# Reading a nanobody interface on a DUF2019 domain, mutation by mutation

Target, a DUF2019 domain-containing protein from Cohnella faecalis (possibly one domain of it): MRVIGADTLELVQKQINDFIDAAIQHGECTEIGNSKLGNKFYKKIMMSSEVIKSSEKGKEVFLELMKHPNISVRLWSASFAYQNNPIEAEQVLQDIIGIKKSLVSFTAEITLNELKSGRLLM

Starting binder, a nanobody: QVQLVESGGGLVQPRGSLRLSCAASGFTVSGFTMSWYRQAPGKEREMVSTIYSTDGSTNYSDSVKGRFTISRDNAKNTVYLHMNSLKPEDTAVYYCNAIGGFRFPWGQGTQVTVSS

A model of the two together, with the target as the first chain:
Amino acid sequence: MRVIGADTLELVQKQINDFIDAAIQHGECTEIGNSKLGNKFYKKIMMSSEVIKSSEKGKEVFLELMKHPNISVRLWSASFAYQNNPIEAEQVLQDIIGIKKSLVSFTAEITLNELKSGRLLM
Amino acid sequence: QVQLVESGGGLVQPRGSLRLSCAASGFTVSGFTMSWYRQAPGKEREMVSTIYSTDGSTNYSDSVKGRFTISRDNAKNTVYLHMNSLKPEDTAVYYCNAIGGFRFPWGQGTQVTVSS
């Protein structure tokens, strides 16, 4: 018989791992223009993020992932963290905007503008 | 379910004009910054034009500035790309999306071919 707390942690950890993988691949698909495959990873991001957001530690997960080395993971994580941690999330998005010209960095610019205006809620 | 459907592409002569349409369902286009992108074979996808949700202002890449115009029709929940003075280098599949594909899944795009 598994310990209920341990099973819950394993399920959330799987979703965190799936989120990271999907965000990385979504970012790559965005840059190369592979929309069909990118849409599959977009769906996985949205599904995993719902589980993470509903978990007890979900806010802490996105805060930690804002430090991830992958630019797309940081972009998605900052977007999900913005409502509760707007100052830190904005700094992460600003850092992404400054890195290089790409569709992911352009997405970070627009995402930040929409979050600051209140039009985008994640 | 959120969906974006691009249409209006086709084969056109140089210096010709086309109007592309981006019909949205599942969300209201006026609530989001909307952009047109294009991708030629073997090339990276690039931003072409943006209409900002905050004030309706517009932006264009240098390659299309002065020739293309982005607009939206909130009653039809549709974003347009009016393309004038078309050149062979404008040949590409054109896509629309909110926030560079980050916010919503991409549509299938619409092919524009400018004959040489």
């Amino acid at each position: 018989m598994r310990v209920i707390g341990a099973d819950t942690l394993e399920l959330v950890q799987k979703q965190i791992n799936d989120f990271i993988d999907a965000a990385i691949q979504h970012g790559e698909c965005t840059e190369i223009g592979n929309s069909k495959l990118g849409n599959k990873f977009y769906k996985k991001i949205m599904m995993s993020s719902e589980v993470i957001k509903s978990s007890e530690k979900g806010k802490e997960v996105f805060l930690e992932l804002m430090k991830h080395p992958n630019i797309s993971v940081r972009l998605w994580s900052a977007s999900f963290a913005y409502q509760n941690n707007p100052i830190e999330a904005e700094q992460v998005l600003q850092d992404i905007i400054g890195i290089k010209k790409s569709l992911v960095s352009f997405t970070a610019e627009i995402t930040l503008n929409e979050l600051k205006s209140g039009r985008l809620l994640m | 379910q959120v969906q974006l459907v691009e249409s209006g592409g086709g084969l056109v002569q140089p210096r010709g004009s086309l109007r592309l349409s981006c019909a949205a369902s599942g969300f209201t286009v006026s609530g989001f910054t909307m952009s047109w992108y294009r991708q030629a074979p073997g090339k990276e996808r690039e931003m072409v034009s943006t209409i900002y949700s905050t004030d309706g202002s517009t932006n264009y890449s240098d390659s299309v500035k002065g020739r293309f115009t982005i607009s939206r029709d909130n009653a039809k929940n549709t974003v347009y790309l009016h393309m004038n003075s078309l050149k062979p280098e404008d040949t590409a599949v054109y896509y629309c999306n909110a926030i560079g594909g980050f916010r919503f899944p991409w549509g299938q795009g619409t092919q524009v071919t400018v004959s040489s």

Residue numbers simply run along each chain as shown, so they won't match the usual antibody numbering schemes.

The target site is mostly helical. Its middle is greasy: L75, W76, L103, F106, T107, I110 and T111 line it, with L120 and M122 contributed by a loop. Polar and charged residues sit around that, including E114, R119, S35, N39 and Y42.

In the starting pose, the binder's CDR3 covers the greasy middle. F102 sits on L75, W76, S79, T107, T111 and M122, while I99 covers T107, I110 and T111. CDR1 and CDR2 reach E114 through T33 and S53. Framework residues Q39 and R45 hold the backbone of I32 and G33, and W106 rests on S35 and N39.

Everything here is computed, not measured: a structure prediction model builds each complex, and its score for the interface decides how each mutation is judged. Whether any of these proteins binds in a tube is unknown. Each design below is compared with the working design, meaning the best one so far.

## 1. T50→N

T50 is in CDR2, where it makes only glancing contact with the target's F106. The mutation swaps a small side chain for a larger one ending in an amide.

If the binder takes on T50→N, its engagement with the target is predicted to be badly impaired. The starting binder remains the working design. N50 actually sits more fully against F106 than T50 did, so more contact is not better contact here. A likely reason is that a polar amide is a poor partner for an aromatic ring.

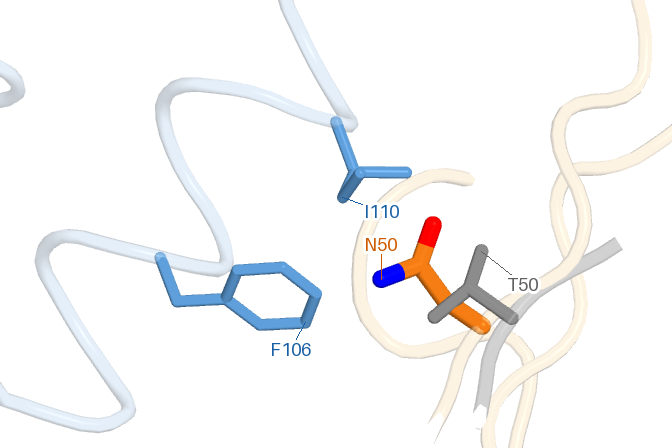
T50→N in close-up, with the old side chain in gray, the new one in orange and the target's F106 and I110 in blue. In every panel, a dashed line is a polar contact in that particular model; the discussion ignores those that don't recur across predictions.

## 2. V29→F / R103→F

V29, in CDR1, has no steady contact with the target. R103, in CDR3, bonds to Y42 through its backbone and lays its side chain on L120.

As far as binding the target goes, V29→F/R103→F is predicted to be beneficial, and both mutations carry forward. F103 keeps the backbone bond to Y42 and now covers W76, S79, T111, L120 and M122. F32 and I99 also reach L120, and the backbone of G100 bonds to T107. An aromatic ring probably suits this greasy surface better than a charged arginine does. F29 still touches nothing steadily, but the pair was tried together, so its share is unknown.

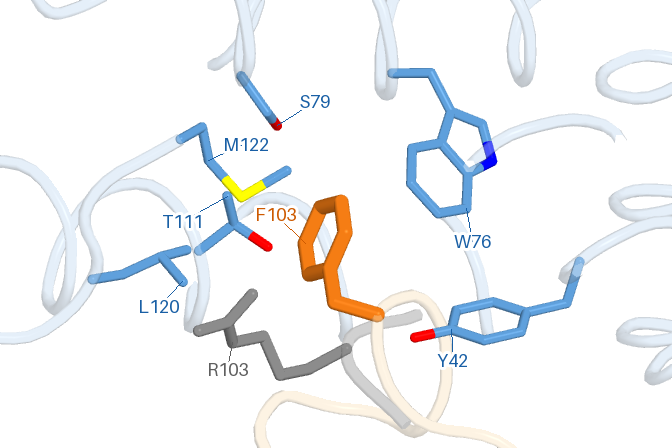
R103→F in close-up, with the target's Y42, W76, S79, T111, L120 and M122.

## 3. G31→D / I99→V

G31, in CDR1, bonds to R119 through its backbone. I99, in CDR3, rests on I110, T111, E114 and L120.

Provided G31→D/I99→V is present, the binder's hold on the target is predicted to stay about the same. That is no gain, so neither mutation is kept. V99 still covers I110, T111 and E114 but no longer reaches L120, as expected of a shorter side chain. D31 only grazes E114 and R119, without the backbone bond, and S53 loses its contact with R119.

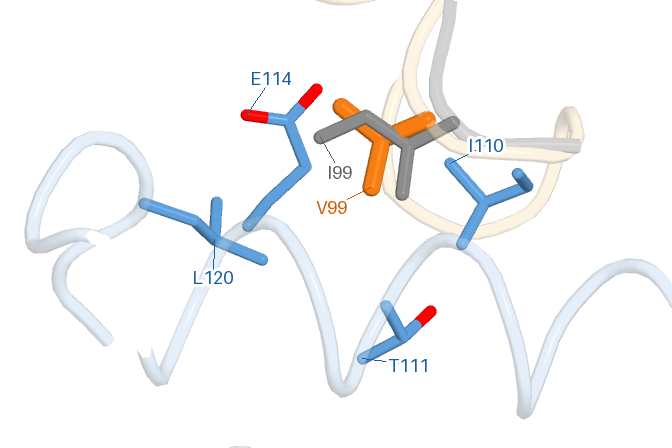
I99→V in close-up, with the target's I110, T111, E114 and L120.

## 4. Y52→L / G100→S

Y52, in CDR2, lies on I110. G100, in CDR3, has no side chain and bonds to T107 through its backbone.

This version of the binder, carrying Y52→L/G100→S, is predicted to fall far short of the working design, which stays as it was. The model doesn't settle on a reliable placement for either new residue, so there are no contacts to explain the drop. One possibility is that G100 has little room for a side chain, but the data can't separate the two mutations.

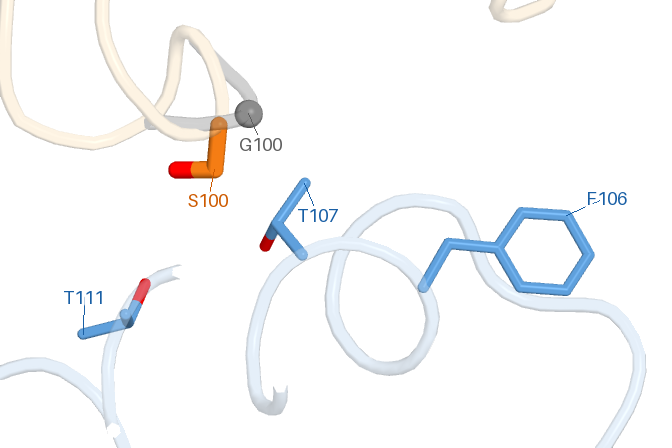
G100→S in close-up, with the target's F106, T107 and T111.

## 5. G31→D / T54→S / I99→V

This is the pair from design 3 plus T54→S. T54, in CDR2, just grazes R119. G31 and I99 start from the same contacts as before.

G31→D/T54→S/I99→V yields a binder that, compared to the working design, is predicted to grip the target more firmly. All three mutations carry forward. D31 now keeps the backbone bond to R119 and also rests against it, a sensible pairing of opposite charges. V99 holds I110, T111 and E114, and Y37 gains F106. T54→S is the only difference from design 3, yet S54 still just grazes R119, so the contacts don't show how it helps.

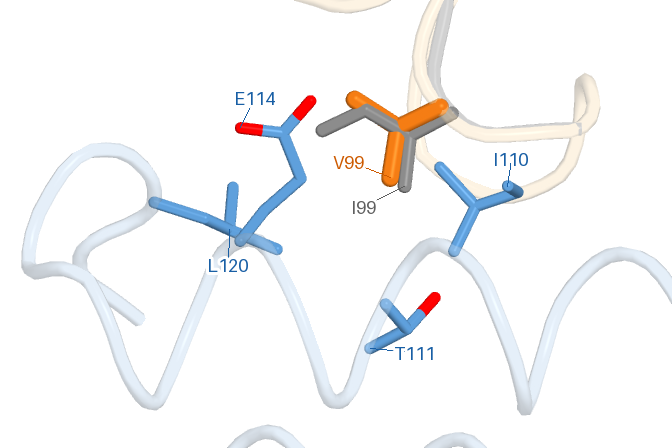
I99→V in close-up, now alongside G31→D and T54→S, with the target's I110, T111, E114 and L120.

## 6. F104→L

F104, in CDR3, makes only a slight contact with Y42. Leucine keeps the position greasy but removes the ring.

Regarding the target, the F104→L variant is predicted to be a worse binder than the working design, so F104 stays. L104 grazes Y42 just as F104 did, and the contacts don't explain the loss. F104 may matter more for the shape of the CDR3 loop than for anything it touches, but that is a guess.

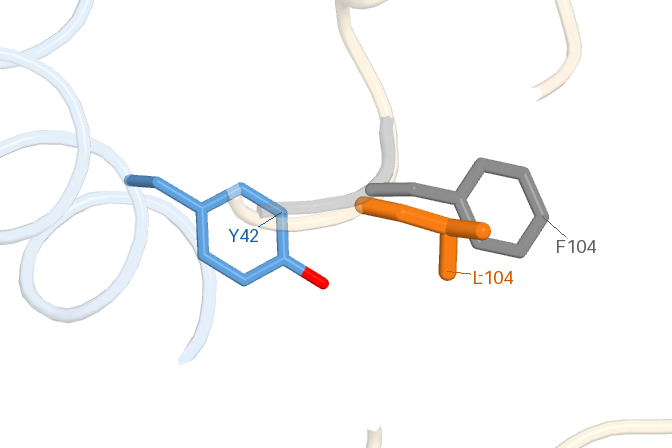
F104→L in close-up, with the target's Y42.

## 7. S53→Y / P105→V

S53, in CDR2, hydrogen-bonds to E114 and R119. P105, near the end of CDR3, rests on Y42.

If the binder takes on S53→Y/P105→V, its engagement with the target is expected to be severely impaired, and the working design is unchanged. Y53 lies on R119 but makes neither hydrogen bond, and V105 merely brushes S35. The whole pose shifts: D31 and T33 lose their backbone bonds to R119 and E114, and F32 loses L120. A bulky tyrosine in place of a small serine may be what pushes the loops away, though P105→V could share the blame.

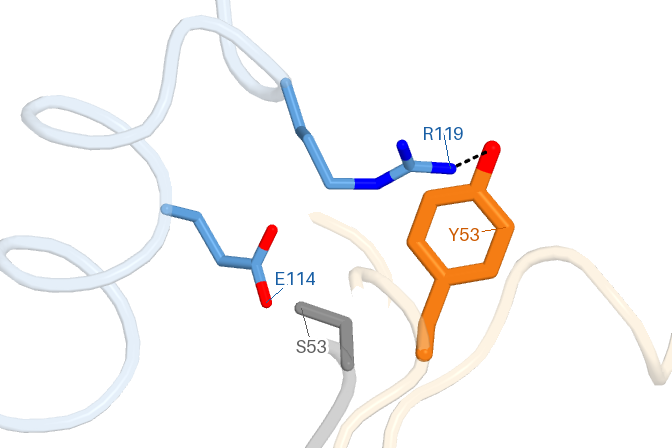
S53→Y in close-up, with the target's E114 and R119.

## 8. V99→N / G100→D / F104→N

V99 covers I110, T111 and E114. G100 has its backbone bond to T107, and F104 grazes Y42. All three are in CDR3, and all three become polar or charged.

As far as binding the target goes, V99→N/G100→D/F104→N is predicted to be strongly detrimental, and none of it is kept. N99 holds on to I110 only, D100 just brushes L120, and the bond to T107 is gone. The pose shifts here too, again costing the backbone bonds from D31 and T33. Polar side chains facing a greasy surface are the likely problem, but the three can't be told apart.

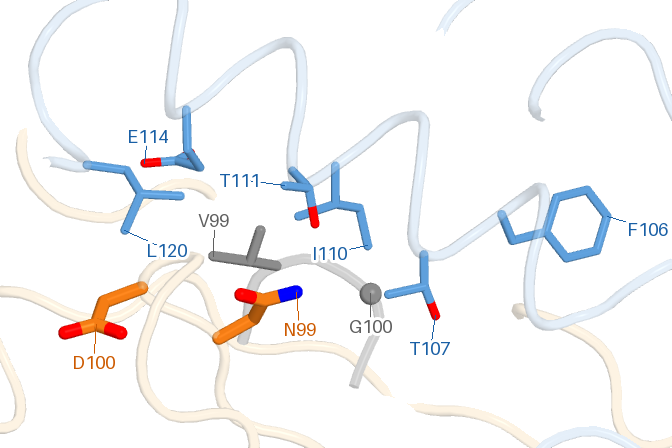
V99→N and G100→D in close-up, with the target's F106, T107, I110, T111, E114 and L120.

## 9. D31→H / F102→I / F103→G

D31 rests on R119 and bonds to it through its backbone. F102 covers H26, T30, S72, L75, W76, V104 and T107, with a backbone bond to H26. F103 covers L75, W76, S79, T111, L120 and M122.

Provided D31→H/F102→I/F103→G is present, the binder's hold on the target is predicted to loosen dramatically. The working design stands. H31 keeps its contacts with R119, so the visible losses lie in CDR3: I102 reaches only L75, W76, T107 and T111, and G103 has nothing left but its backbone bond to Y42. Giving up two aromatic rings over a greasy surface is the likeliest cause.

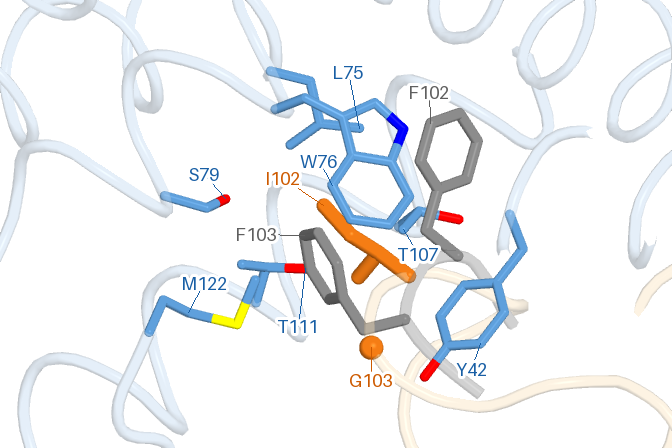
F102→I and F103→G in close-up, with the target's Y42, L75, W76, S79, T107, T111 and M122.

## 10. T50→V / Y52→D / S53→N

These are all in CDR2. T50 grazes F106, Y52 lies on I110, and S53 hydrogen-bonds to E114 and R119.

The binder carrying T50→V/Y52→D/S53→N is predicted to underperform the working design by a wide margin, so the loop stays as it was. None of the three new residues gets a trustworthy placement. Y52→D puts a negative charge near E114, which could be repulsive, but the mutations came together and that remains an inference.

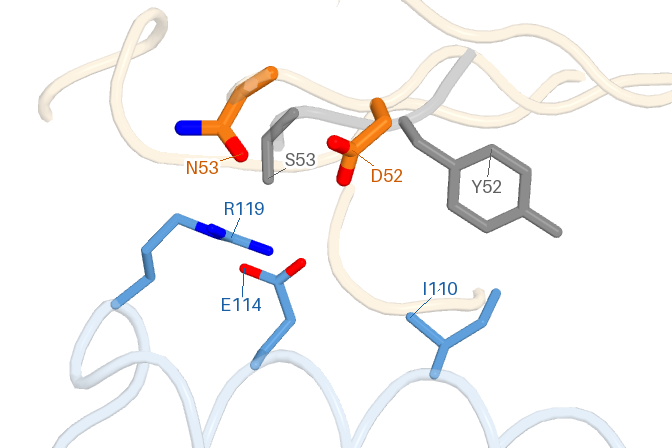
Y52→D and S53→N in close-up, with the target's I110, E114 and R119.

## 11. F32→H / Y52→R

F32, in CDR1, touches R119 and L120. Y52 still lies on I110.

F32→H/Y52→R yields a binder that, compared to the working design, is predicted to grip the target more firmly. Both mutations carry forward. H32 keeps L120 and gains a hydrogen bond to E114, while S53 gives up its own bond to that residue. R52 leaves I110 and only grazes N113. Swapping greasy side chains for ones that can pair with acidic residues plausibly suits this edge of the site, though the pair can't be split.

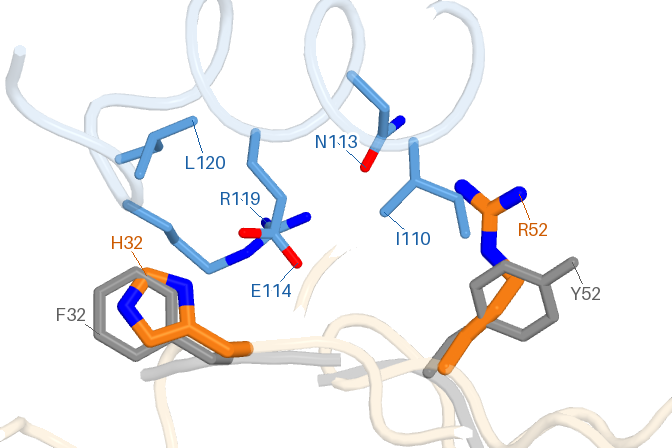
F32→H and Y52→R in close-up, with the target's I110, N113, E114, R119 and L120.

## 12. F102→Y

F102 covers H26, G27, T30, S72, L75, W76, V104 and T107, and its backbone bonds to H26. Tyrosine is the same ring plus a hydroxyl.

Regarding the target, the F102→Y variant is predicted to be a better binder than the working design, and Y102 is carried forward. It keeps the backbone bond to H26 and most of the greasy contacts, trades S72 and W76 for L103, and adds a hydrogen bond to E31. As this is a single mutation, the gain belongs to it, and the new bond to E31 is the likely reason.

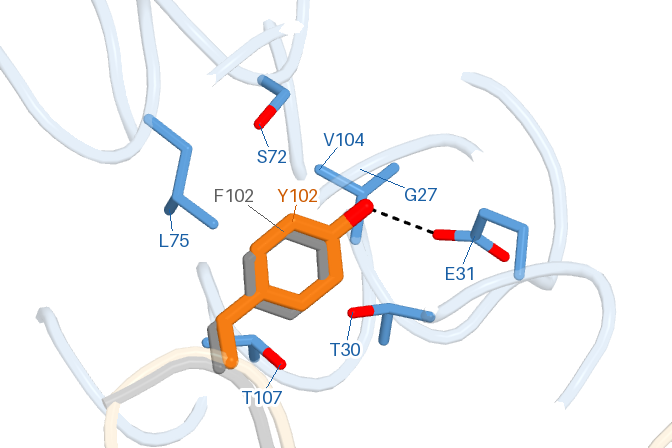
F102→Y in close-up, with the target's G27, T30, E31, S72, L75, V104 and T107.

## 13. F104→I

F104 is back under test, still only grazing Y42. Isoleucine is greasy but has no ring.

If the binder takes on F104→I, its engagement with the target is predicted to be drastically impaired, and F104 stays. The model gives I104 no dependable position, so the contacts offer no explanation. As with leucine, losing the aromatic ring is the one certain change.

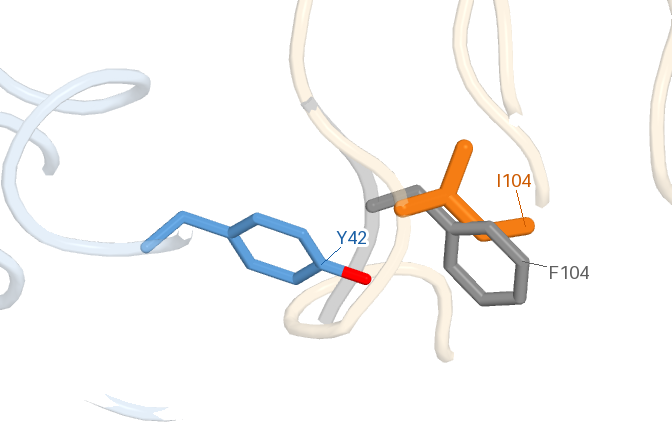
F104→I in close-up, with the target's Y42.

## 14. V99→K / F103→Y

V99 rests on I110 and T111. F103 covers L75, W76, S79, T107, T111 and M122, with its backbone bonded to Y42.

As far as binding the target goes, V99→K/F103→Y is predicted to be highly detrimental, and neither mutation is kept. On paper the new contacts look attractive: K99 forms a salt bridge with E114, and Y103 hydrogen-bonds to S79 and to the backbone of L75. But K99 gives up I110 and T111, and H32 loses both E114 and L120. Perhaps K99 takes over a partner that H32 was already using.

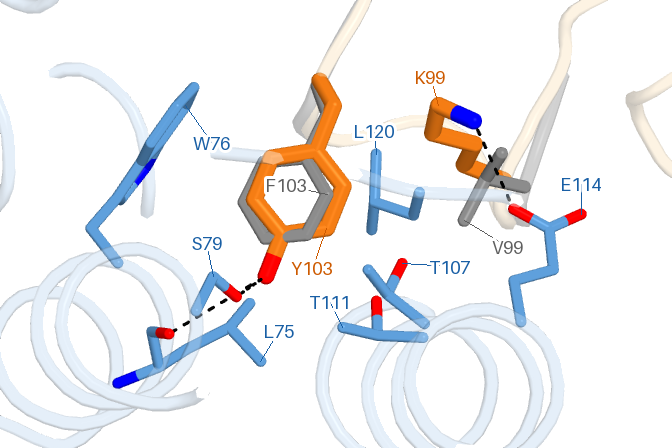
V99→K and F103→Y in close-up, with the target's L75, W76, S79, T107, T111, E114 and L120.

## 15. P105→D

P105 rests on Y42. Aspartate replaces a rigid, greasy residue with a charged one.

Provided P105→D is present, the binder's hold on the target is predicted to loosen greatly, so P105 stays. D105 has no reliable placement, and the contacts can't say why. The lost greasy contact with Y42 is a reasonable suspect.

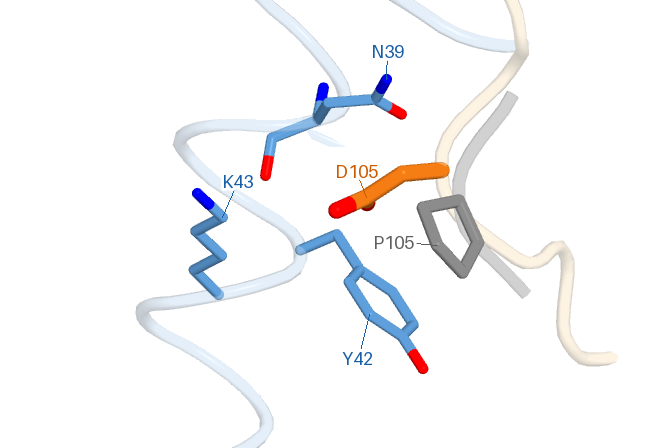
P105→D in close-up, laid onto the earlier design's pose, with the target's N39, Y42 and K43.

## 16. S35→N / F104→T

S35, at the end of CDR1, grazes F106, and F104 grazes Y42.

With S35→N/F104→T, the binder is predicted to trail the working design by a long way, and nothing changes hands. Neither new residue is placed with confidence. F104→T again removes the ring, which fits the other results at that position, but S35→N may be just as responsible.

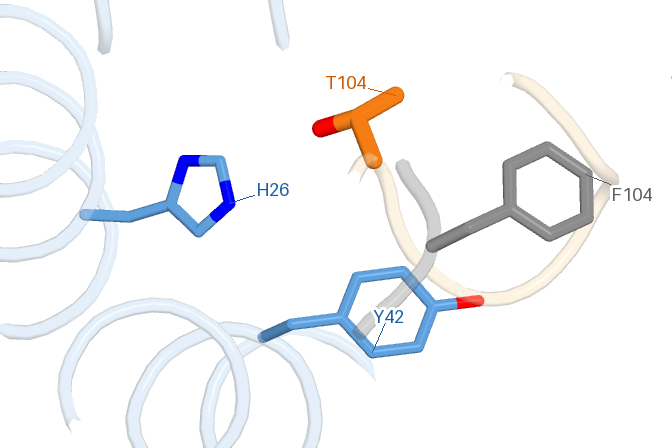
F104→T in close-up, with the target's H26 and Y42.

## 17. Y102→F / F103→L

Y102 has its hydrogen bond to E31 and its broad greasy contacts. F103 covers L75, W76, S79, T107, T111 and M122.

Y102→F/F103→L yields a binder that, compared to the working design, is predicted to grip the target far less firmly. Both residues stay. F102 loses E31 and the backbone bond to H26, L103 keeps only W76 and T111, and R52 loses a salt bridge with E109. Before design 12 the working design already had F102 beside F103 and ranked only plainly lower, so F103→L probably accounts for much of this larger drop.

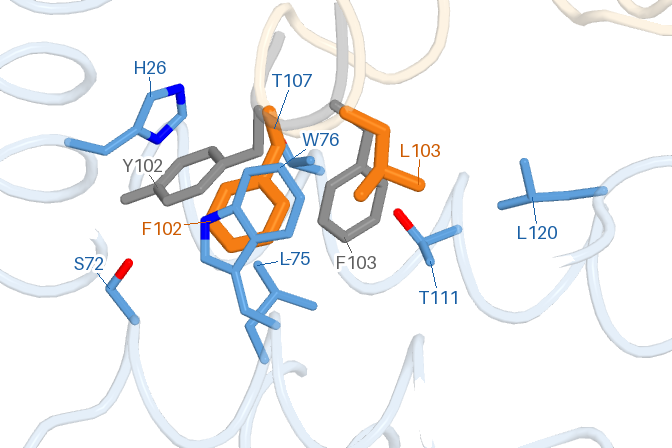
Y102→F and F103→L in close-up, with the target's H26, S72, L75, W76, T107, T111 and L120.

## 18. Y102→E

Y102 is the same residue as before, bonded to E31 and spread over L75, L103, V104 and T107. Glutamate replaces the ring with a negative charge.

Regarding the target, the Y102→E variant is predicted to be a much worse binder than the working design, which keeps Y102. No confident placement comes out for E102. A negative charge near E31, in a greasy pocket, is an unpromising match.

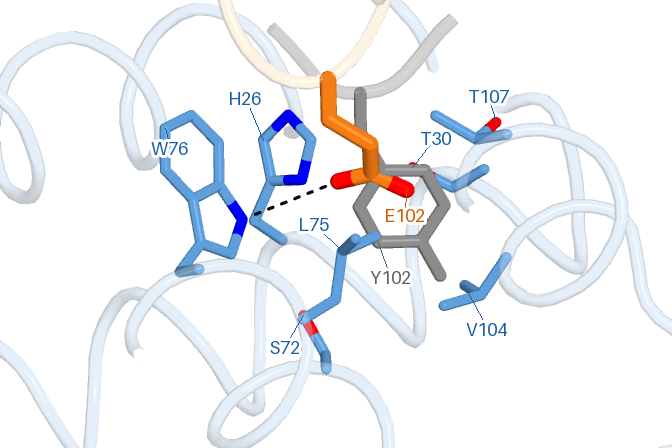
Y102→E in close-up, with the target's H26, T30, S72, L75, W76, V104 and T107.

## 19. H32→Y / G100→Y

H32 hydrogen-bonds to E114 and touches L120. G100 bonds to T107 through its backbone.

If the binder takes on H32→Y/G100→Y, its engagement with the target is predicted to be profoundly impaired, and the working design holds. Neither tyrosine is placed reliably. A large side chain where glycine has none is the likelier fault, though H32→Y may contribute.

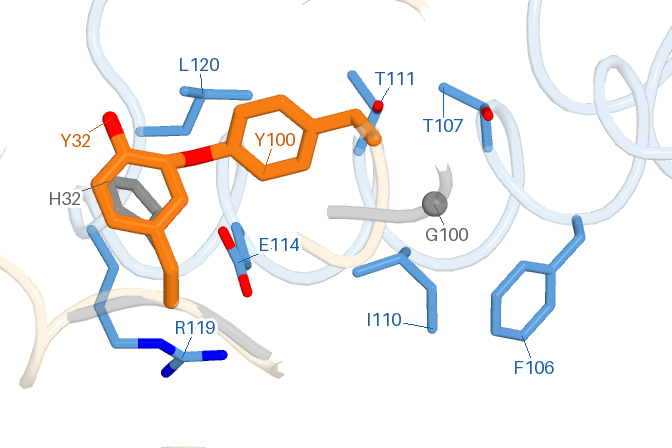
H32→Y and G100→Y in close-up, laid onto the earlier design's pose, with the target's F106, T107, I110, T111, E114, R119 and L120.

The best design overall is therefore the one from design 12. It carries V29→F, G31→D, F32→H, Y52→R, T54→S, I99→V, F102→Y and R103→F, and is predicted to be a far better binder than the starting nanobody.

Final binder: QVQLVESGGGLVQPRGSLRLSCAASGFTFSDHTMSWYRQAPGKEREMVSTIRSSDGSTNYSDSVKGRFTISRDNAKNTVYLHMNSLKPEDTAVYYCNAVGGYFFPWGQGTQVTVSS

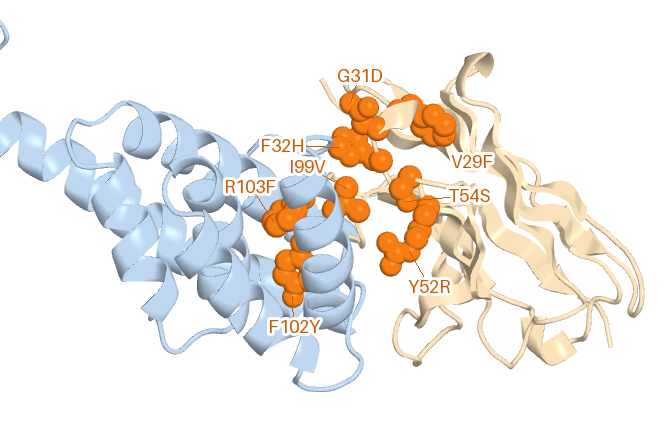
The whole final complex, with the target in pale blue, the binder in pale orange, and the side chains that differ from the start as orange spheres.

## What this target wants from a binder

The predictions put the core of the interface in CDR3. Position 102 favors tyrosine: a ring for L75, L103, V104 and T107, plus a hydrogen bond to E31. Position 103 favors phenylalanine over W76, T111 and M122; every replacement tried there came with another mutation and ranked far worse. Position 99 favors a small greasy side chain against I110 and T111, not a polar or charged one. Position 100 is best left as glycine, since serine, aspartate and tyrosine all coincide with large losses, though never alone. F104 and P105 are also best kept, even though F104 touches little.

Around that core, charge and polarity matter more. D31 suits R119, H32 can bond to E114, and R52 ends up in a salt bridge with E109, but these arrived in groups, so their separate worth is uncertain. A small S53 and T50 look safest in CDR2. Q39, R45 and W106 hold the I32 to N39 stretch and were never varied, so their importance is assumed, not tested.

What to avoid is acid near E31, polar groups facing the greasy middle, and bulk at position 100. Nor is an extra contact a gain in itself: N50 and K99 both made new ones in designs predicted to be far worse.